Client: The target is a DUF4265 domain-containing protein from Microbacteriaceae.

Target sequence: MTEFREHPSLASVWDGTRLVPISAAIAAEESVWFAVPPDPDLPDAPVLWEALNASRTSADTFVVCGCPVLFPGVAFGDTVRVIASGEGALVVTEIVARGGYDSARLWFEDGGVSWLEPTEQLAAEGCIVDIYTERLVGISWPSSTDLPKTLKRMEAEELLVYATE

Starting minibinder: GEITFSTALKTMIRVILIQYRKARGEEIDVEEEKREVYEKLRKEFERMGEEDRERLERFIDELFEEYIER

Predicted structure:
């Protein structure tokens, strides 16, 4: 259950000078857990779980306040239904409403500091960003807008690879 | 390029799982584990041109350096 630890950071935006956590992420009091679908190309891997910061919206629903990187098909702002596990963890069973954001998952090809400037550029263009590691970053943007142009350029320059959703 | 997010993520997951075993006290034979990662990605390597193969090889080496050997 802990192959990817508790969500390591807070979803953040650019304030004109630096990345700052968004209020929704700061206010999120719980983690909700997604069972990452098994990949048939990794038959020997244990089940991976992804935790995302979340705020309760009803007895059994929560709004997601982080940007996913492992679990496909959920986005920042989506509402999910949960059940409590035998150990009390809130396990997601379905996505019940979309929150109006699209998401992408970014893998940076070079380590060190080569990930930070691109991440800040994406945030400066209006993305919510959520830093998991120096190589793995989730981003989200309003569904009413196009995929950030900077993201396509960064992939063409081989700084990163990405997947949407 | 020919390297997809799915391939990059699978590679990272394999290396992180090795790191987890090391953190739990298992002794890790880095060269053997690296060879096994290459073998598991054989189909991806076979589909790639030379430049992309070199990129994926570099990814693997850097991940081991960053997560296992440090």
């Amino acid at each position: 259950m802990t192959e990817f630890r508790e969500h390591p950071s807070l979803a953040s935006v650019w304030d004109g000078t630096r990345l700052v956590p968004i209020s929704a992420a700061i206010a999120a009091e719980e983690s909700v857990w997604f069972a990452v679908p098994p990949d048939p190309d990794l038959p020997d891997a244990p089940v991976l779980w992804e935790a995302l910061n979340a705020s309760r919206t009803s007895a059994d629903t929560f709004v997601v306040c982080g940007c996913p990187v492992l679990f496909p098909g959920v986005a920042f702002g989506d509402t999910v239904r949960v059940i409590a596990s035998g150990e009390g963890a809130l396990v997601v069973t379905e996505i019940v409403a979309r929150g109006g954001y699209d998401s992408a998952r970014l893998w940076f090809e070079d380590g060190g500091v080569s990930w930070l400037e691109p991440t800040e550029q994406l945030a400066a263009e209006g993305c919510i960003v959520d830093i998991y590691t120096e190589r793995l970053v989730g981003i989200s943007w309003p569904s009413s807008t196009d995929l950030p142009k900077t993201l396509k350029r960064m992939e063409a320059e081989e700084l990163l690879v990405y997947a949407t959703e | 390029g020919e390297i997809t997010f799915s391939t990059a993520l699978k590679t990272m997951i394999r290396v992180i799982l090795i790191q987890y075993r090391k953190a739990r006290g298992e002794e890790i034979d880095v060269e053997e584990e690296k060879r096994e990662v290459y073998e598991k990605l054989r189909k991806e390597f076979e589909r790639m041109g030379e430049e992309d193969r070199e990129r994926l090889e570099r990814f693997i080496d850097e991940l081991f350096e960053e997560y296992i050997e440090r």

Consultant: All structures and binding outcomes here are computed rather than measured, and may be mistaken.

Client: The binder's Ala8 rests on target Trp107, and its Tyr20 on target Glu3. Tell me whether A8G with Y20F is predicted to bind better or worse than the start.

Consultant: Worse, with no reliable placement on the target, so the starting design remains the baseline. Glycine may loosen the first helix, though Tyr20's lost hydroxyl could also matter.

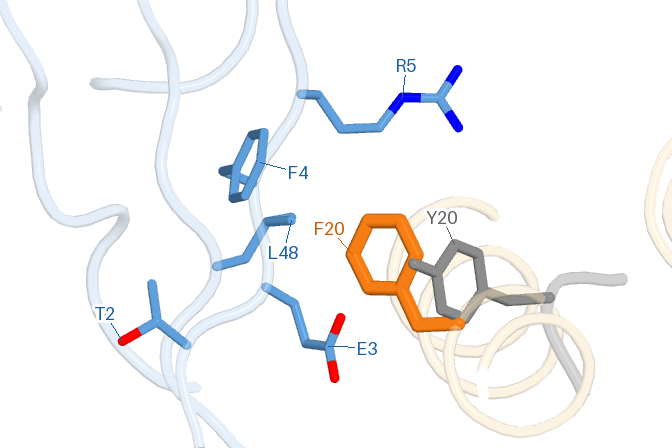
Binder mutation Y20F near target Glu3, Phe4 and Arg5, with the old side chain gray, the new one orange and target residues blue. The close-ups each come from a single predicted structure, whose polar contacts are dashed; the text counts only contacts that most of the models share.

Client: Binder Leu9 and Tyr67 graze target Leu70 and Thr133, respectively. Binder Arg14 touches target Leu42 and hydrogen-bonds to the Asp41 backbone. Is binding diminished by L9I, R14N and Y67L?

Consultant: Yes, it is predicted to be diminished, and the pose is uncertain. Isoleucine and asparagine both suit helices less than the residues they replace, which may contribute.

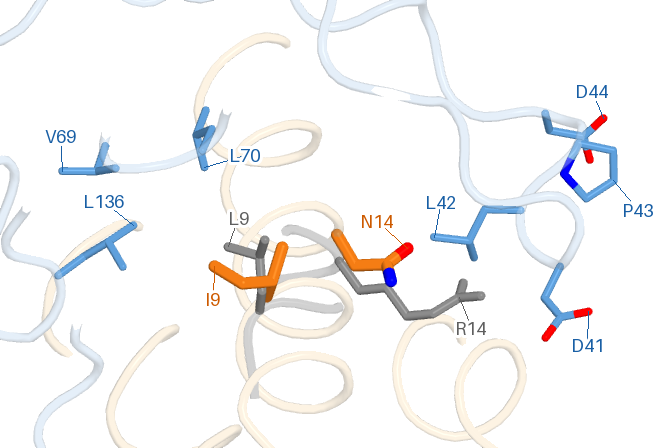
L9I and R14N near target Asp41, Leu42 and Leu70.

Client: Binder Glu2 has no steady partner, and Thr4 only brushes target Val161. Will E2R and T4P, with R14L, engage the target more strongly?

Consultant: Yes, more strongly in the prediction, and this becomes the baseline. Binder Arg2 makes a backbone hydrogen bond to target Glu109, Leu14 keeps the contact with target Leu42, and Pro4 has no lasting contact. A positive charge probably suits this acidic surface, but no mutation is isolated.

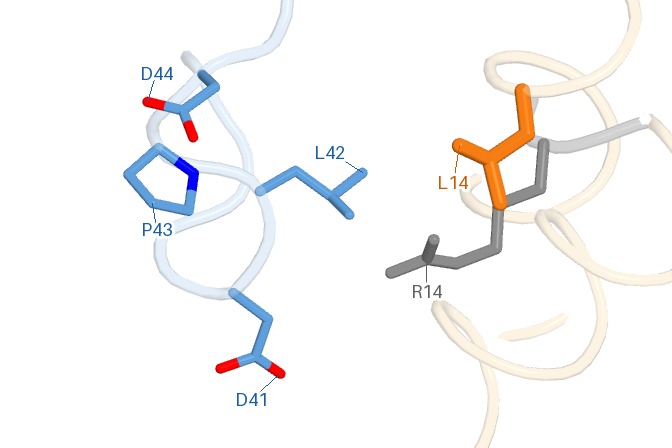
R14L beside target Asp41 and Leu42.

Client: Binder Gly1 skims target Glu109, Glu158 and Val161, Ala8 meets target Trp107, and Lys43 pairs with target Asp41. I'm curious whether G1K, A8L and K43Y hold the target more firmly.

Consultant: No, far less firmly by prediction, with no dependable pose. Losing the salt bridge is one possible cause.

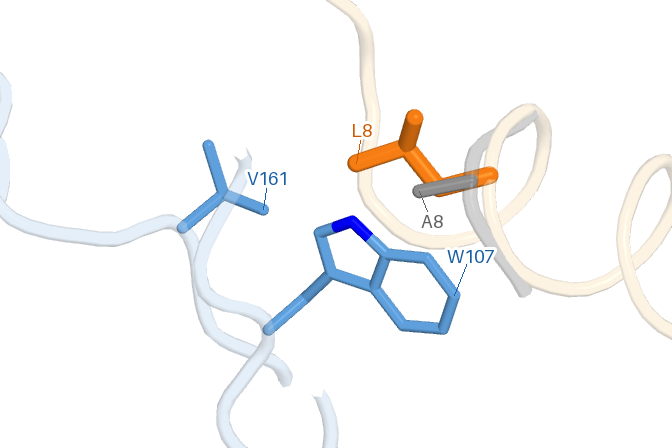
A8L near target Trp107 and Val161.

Client: Binder Leu17 and Phe59 touch target Glu3 and Trp107, respectively, and Glu66 pairs with target Arg135. Tell me whether L17E, F59Y and E66W leave the binder holding the target better or worse than the baseline does.

Consultant: Far worse, as modelled, and no clear pose emerges. Plausibly, binder Glu17 repels target Glu3 while Trp66 gives up a charge pair.

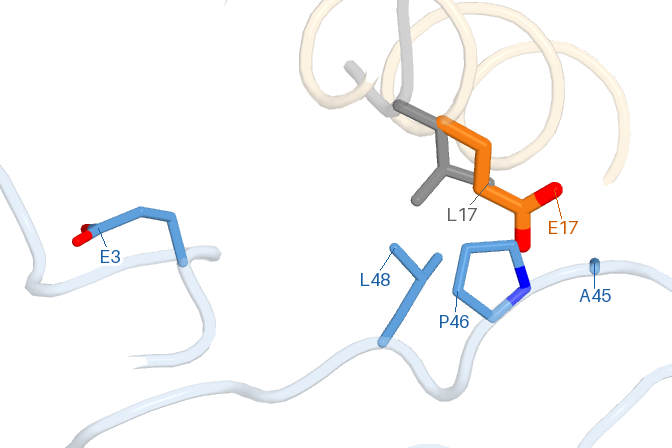
L17E near target Glu3, Pro46 and Leu48.

Client: Binder Arg55 forms a salt bridge with target Glu109, which Gly1 skims. Is binding diminished in the G1H, R55N candidate?

Consultant: Yes, predicted binding falls sharply, leaving no trustworthy contacts to inspect. Short, neutral asparagine cannot keep that bridge, which may be part of the cost.

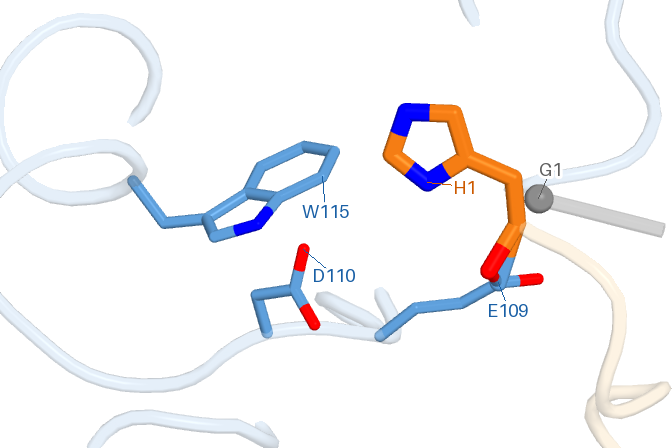
G1H near target Glu109 and Asp110.

Client: Binder Phe5 lies on the target's strands, against Arg105, Trp107, Val161, Tyr162 and Ala163. Binder Phe59 also meets Trp107, while Tyr20 contacts target Glu3 through Arg5, hydrogen-bonding to the backbone. Will F5L, Y20I and F59L engage more strongly?

Consultant: Yes, far more strongly by prediction, and all three enter the baseline. Both leucines still touch target Trp107, Ile20 retains target Glu3, and binder Leu9 gains target Arg105 and Leu136. Smaller side chains may let the helices settle better, though none can be credited alone.

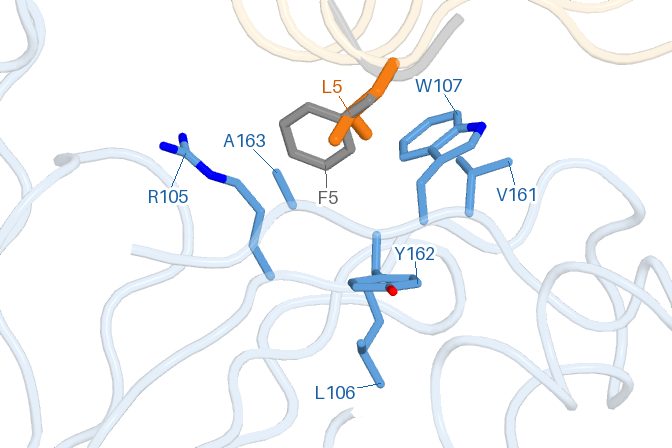
F5L against target Trp107, Val161 and Tyr162.

Client: Binder Leu17 touches target Glu3, Pro46 and Leu48, and Glu62 pairs with target Arg135. I wonder whether L17I and E62L hold the target more firmly.

Consultant: No, about as firmly in the model, so the baseline stays. The binder shifts, with Ile17 on target Ala45 and Pro46, and Leu62 on target Trp107 and Glu109. Binder Leu5 leaves Trp107, so gains and losses may cancel.

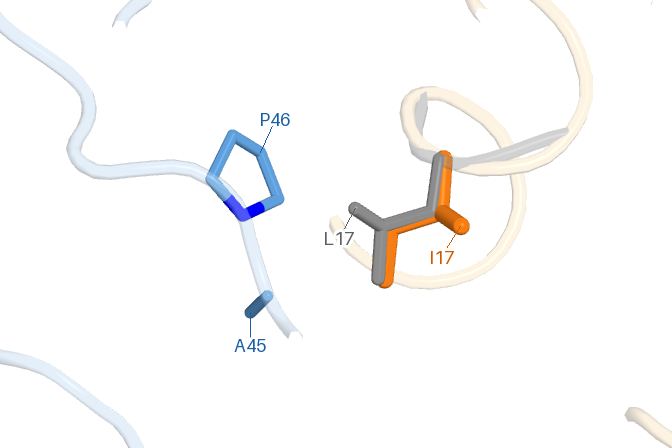
L17I near target Ala45 and Pro46, with the old binder laid onto the new pose.

Client: Binder Arg2 hydrogen-bonds to the backbone of target Glu158, while Lys10 and Lys43 pair with target Asp39 and Asp41, respectively. Tell me how R2K, K10R and K43P compare with the baseline.

Consultant: Predicted binding is far worse. Binder Arg10 pairs with both aspartates, but Lys2 loses the hydrogen bond and Pro43 the salt bridge. Proline probably also disrupts the second helix.

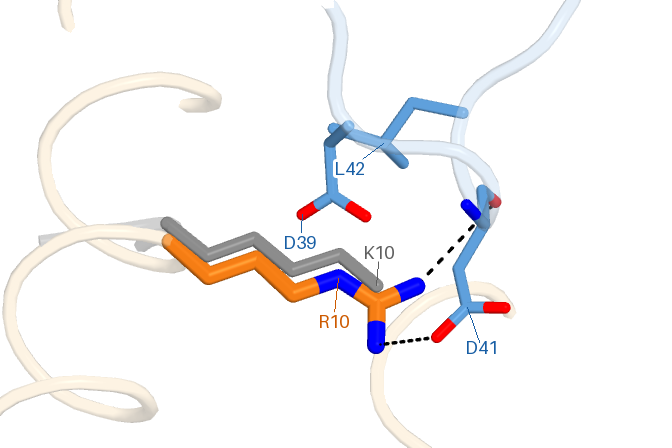
K10R beside target Asp39, Asp41 and Leu42.

Client: Binder Arg24 pairs with target Glu3, Lys40 leans on target Leu42, and Lys43 pairs with target Asp41. Do R24H, K40V and K43R diminish binding?

Consultant: Yes, in the prediction. Binder Val40 keeps its contact, but His24 and Arg43 scarcely reach their partners. The lost bridges may explain it, even though position 43 stays positive.

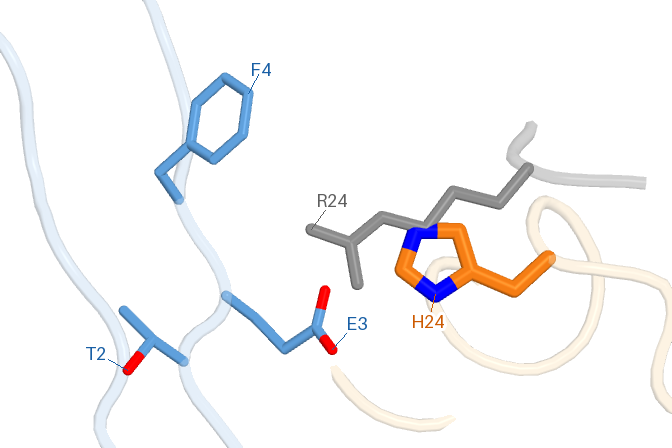
R24H near target Glu3.

Client: Binder Leu5 and Ala8 both touch target Trp107, and Tyr67 hydrogen-bonds to target Thr133. Will L5F, A8K and Y67E engage more strongly?

Consultant: No, about as strongly as computed, and none is kept. Binder Phe5 adds target Arg105, while Lys8 and Glu67 pair with target Glu109 and Arg5, respectively. Binder Ile3 loses its hold on Glu109, perhaps offsetting those gains.

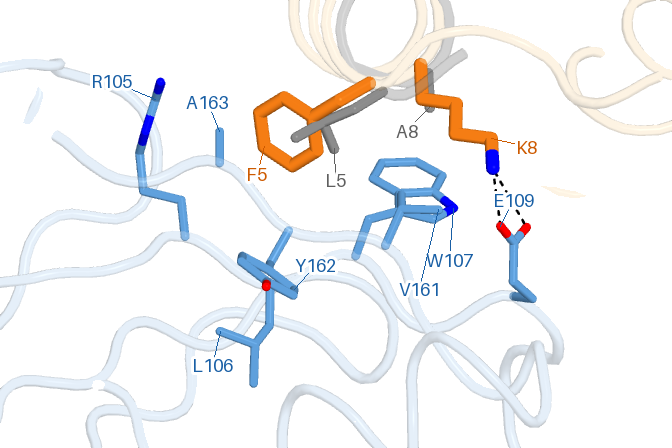
L5F and A8K near target Arg105, Trp107 and Glu109.

Client: Binder Arg2 holds target Glu158, and Arg24 target Glu3. I'm curious whether R2S and R24Y give a firmer grip.

Consultant: No, the predicted grip is weaker. Binder Ser2 only brushes target Glu109 and Val161, and Tyr24 finds no steady partner. Both acidic sites seem to prefer a long, positive side chain.

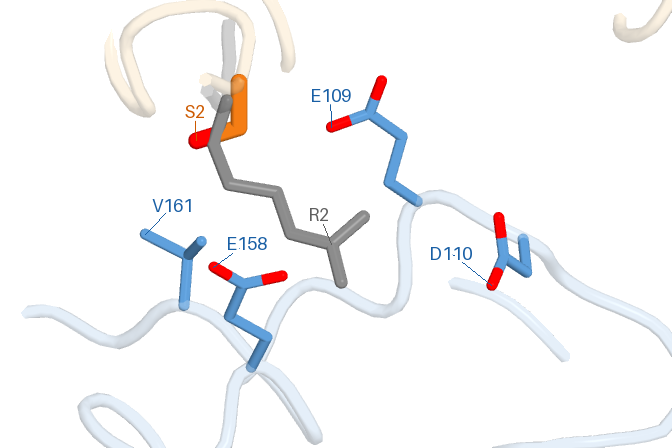
R2S near target Glu109, Glu158 and Val161.

Client: Binder Lys10 and Glu66 pair with target Asp39 and Arg135, while Arg55 now just grazes target Glu109. Tell me whether the K10H, R55H, E66N candidate binds better or worse than the baseline.

Consultant: It is expected to bind far worse, and the binder cannot be placed with confidence. Removing charge pairs at separate sites is a likely cause.

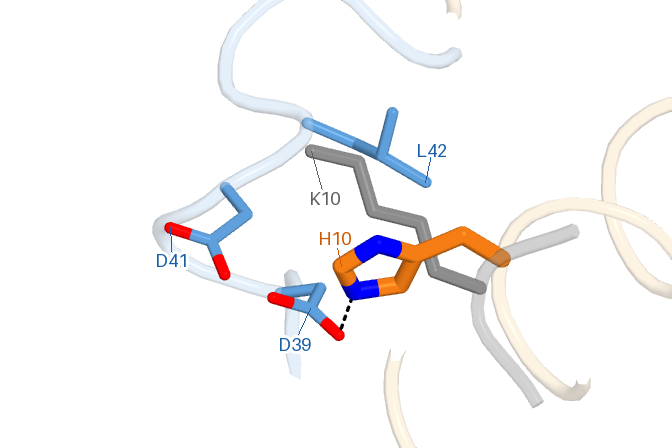
K10H near target Asp39 and Leu42.

Client: K10N and E66Y replace those same partners of target Asp39 and Arg135, sparing binder Arg55. Is binding diminished?

Consultant: Yes, greatly, according to the prediction. Binder Asn10 hydrogen-bonds to target Asp39, but Tyr66 makes no stable contact. This suggests that at least one of the two charges matters.

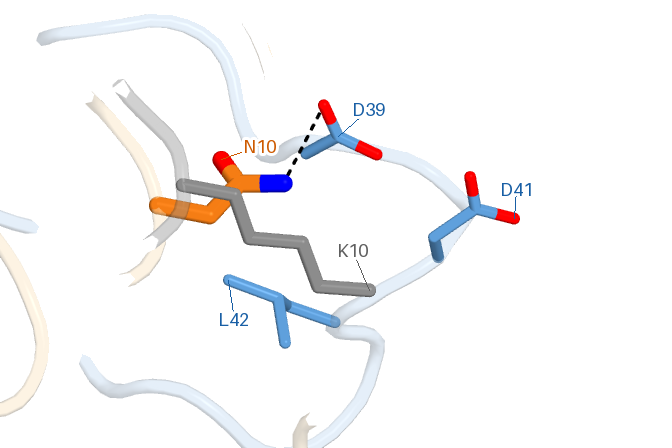
K10N beside target Asp39 and Leu42.

Client: Binder Leu5 sits on target Trp107 and Val161 through Ala163, and Ile13 on target Leu48 and Leu70. Will L5F and I13T engage more strongly?

Consultant: Yes, predicted binding is stronger, and both join the baseline. Binder Phe5 adds target Arg105 and Leu106, while Thr13 hardly reaches its neighbors. The ring's broader coverage may help, but its earlier return alongside other mutations brings no net gain, so threonine may contribute too.

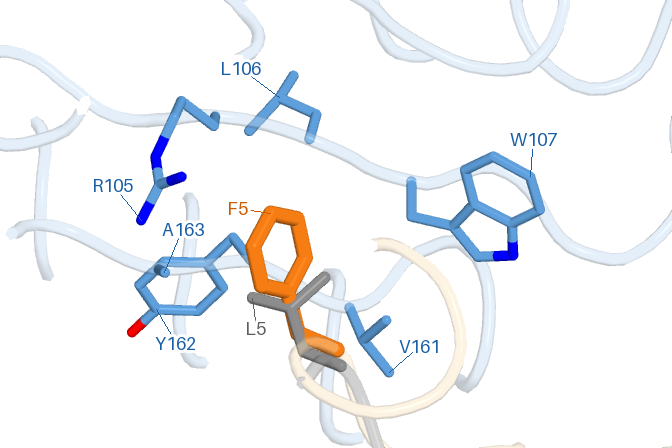
L5F against target Arg105, Leu106 and Trp107.

Client: Binder Phe5 covers that patch, while Arg2 and Arg55 now pair with target Asp110 and Glu109. I wonder whether R2N, F5E and R55K hold the target more firmly.

Consultant: No, far less firmly as modelled, with no credible pose. Burying glutamate on a largely nonpolar patch is probably costly, as may be losing Arg2's charge.

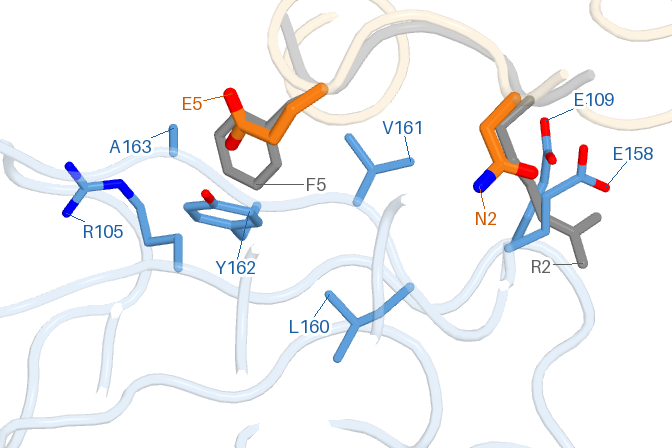
F5E and R2N near target Arg105, Glu109, Glu158 and Val161.

Client: Which candidate ranks best overall?

Consultant: The one carrying E2R, T4P, I13T, R14L, Y20I and F59L, with Phe5 restored. Its predicted binding is far better than the start's, and its interface is modelled with confidence.

Final sequence: GRIPFSTALKTMTLVILIQIRKARGEEIDVEEEKREVYEKLRKEFERMGEEDRERLERLIDELFEEYIER

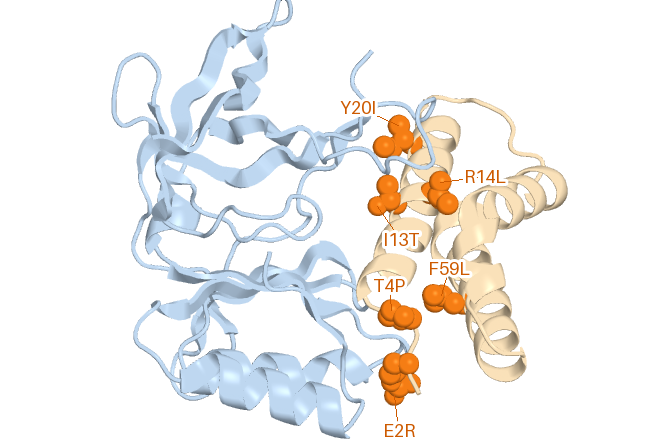
The final complex, with the target pale blue, the binder pale orange and side chains that differ from the start as orange spheres.

Client: What does this target want from a binder?

Consultant: The predictions favor a nonpolar center around target Trp107. The binder supplies phenylalanine or leucine at position 5, supported by Ala8, Met12, Leu59 and Leu63. Its Leu9, Ile16, Leu17 and Ile20 extend the packing to target Leu136, Leu48, Pro46 and Glu3, respectively.

Around that center, they favor complementary charges. Binder Arg2 and Arg55 face target Asp110 and Glu109, Lys10 and Lys43 face target Asp39 and Asp41, and Arg24 faces target Glu3. Binder Glu62 and Glu66 meet target Arg135, though Glu62 appears replaceable.

They disfavor candidates that strip away the other charge pairs, put glutamate at binder position 5 or 17, or place glycine or proline within a helix. Because every candidate combines mutations, these preferences for individual positions remain inferences.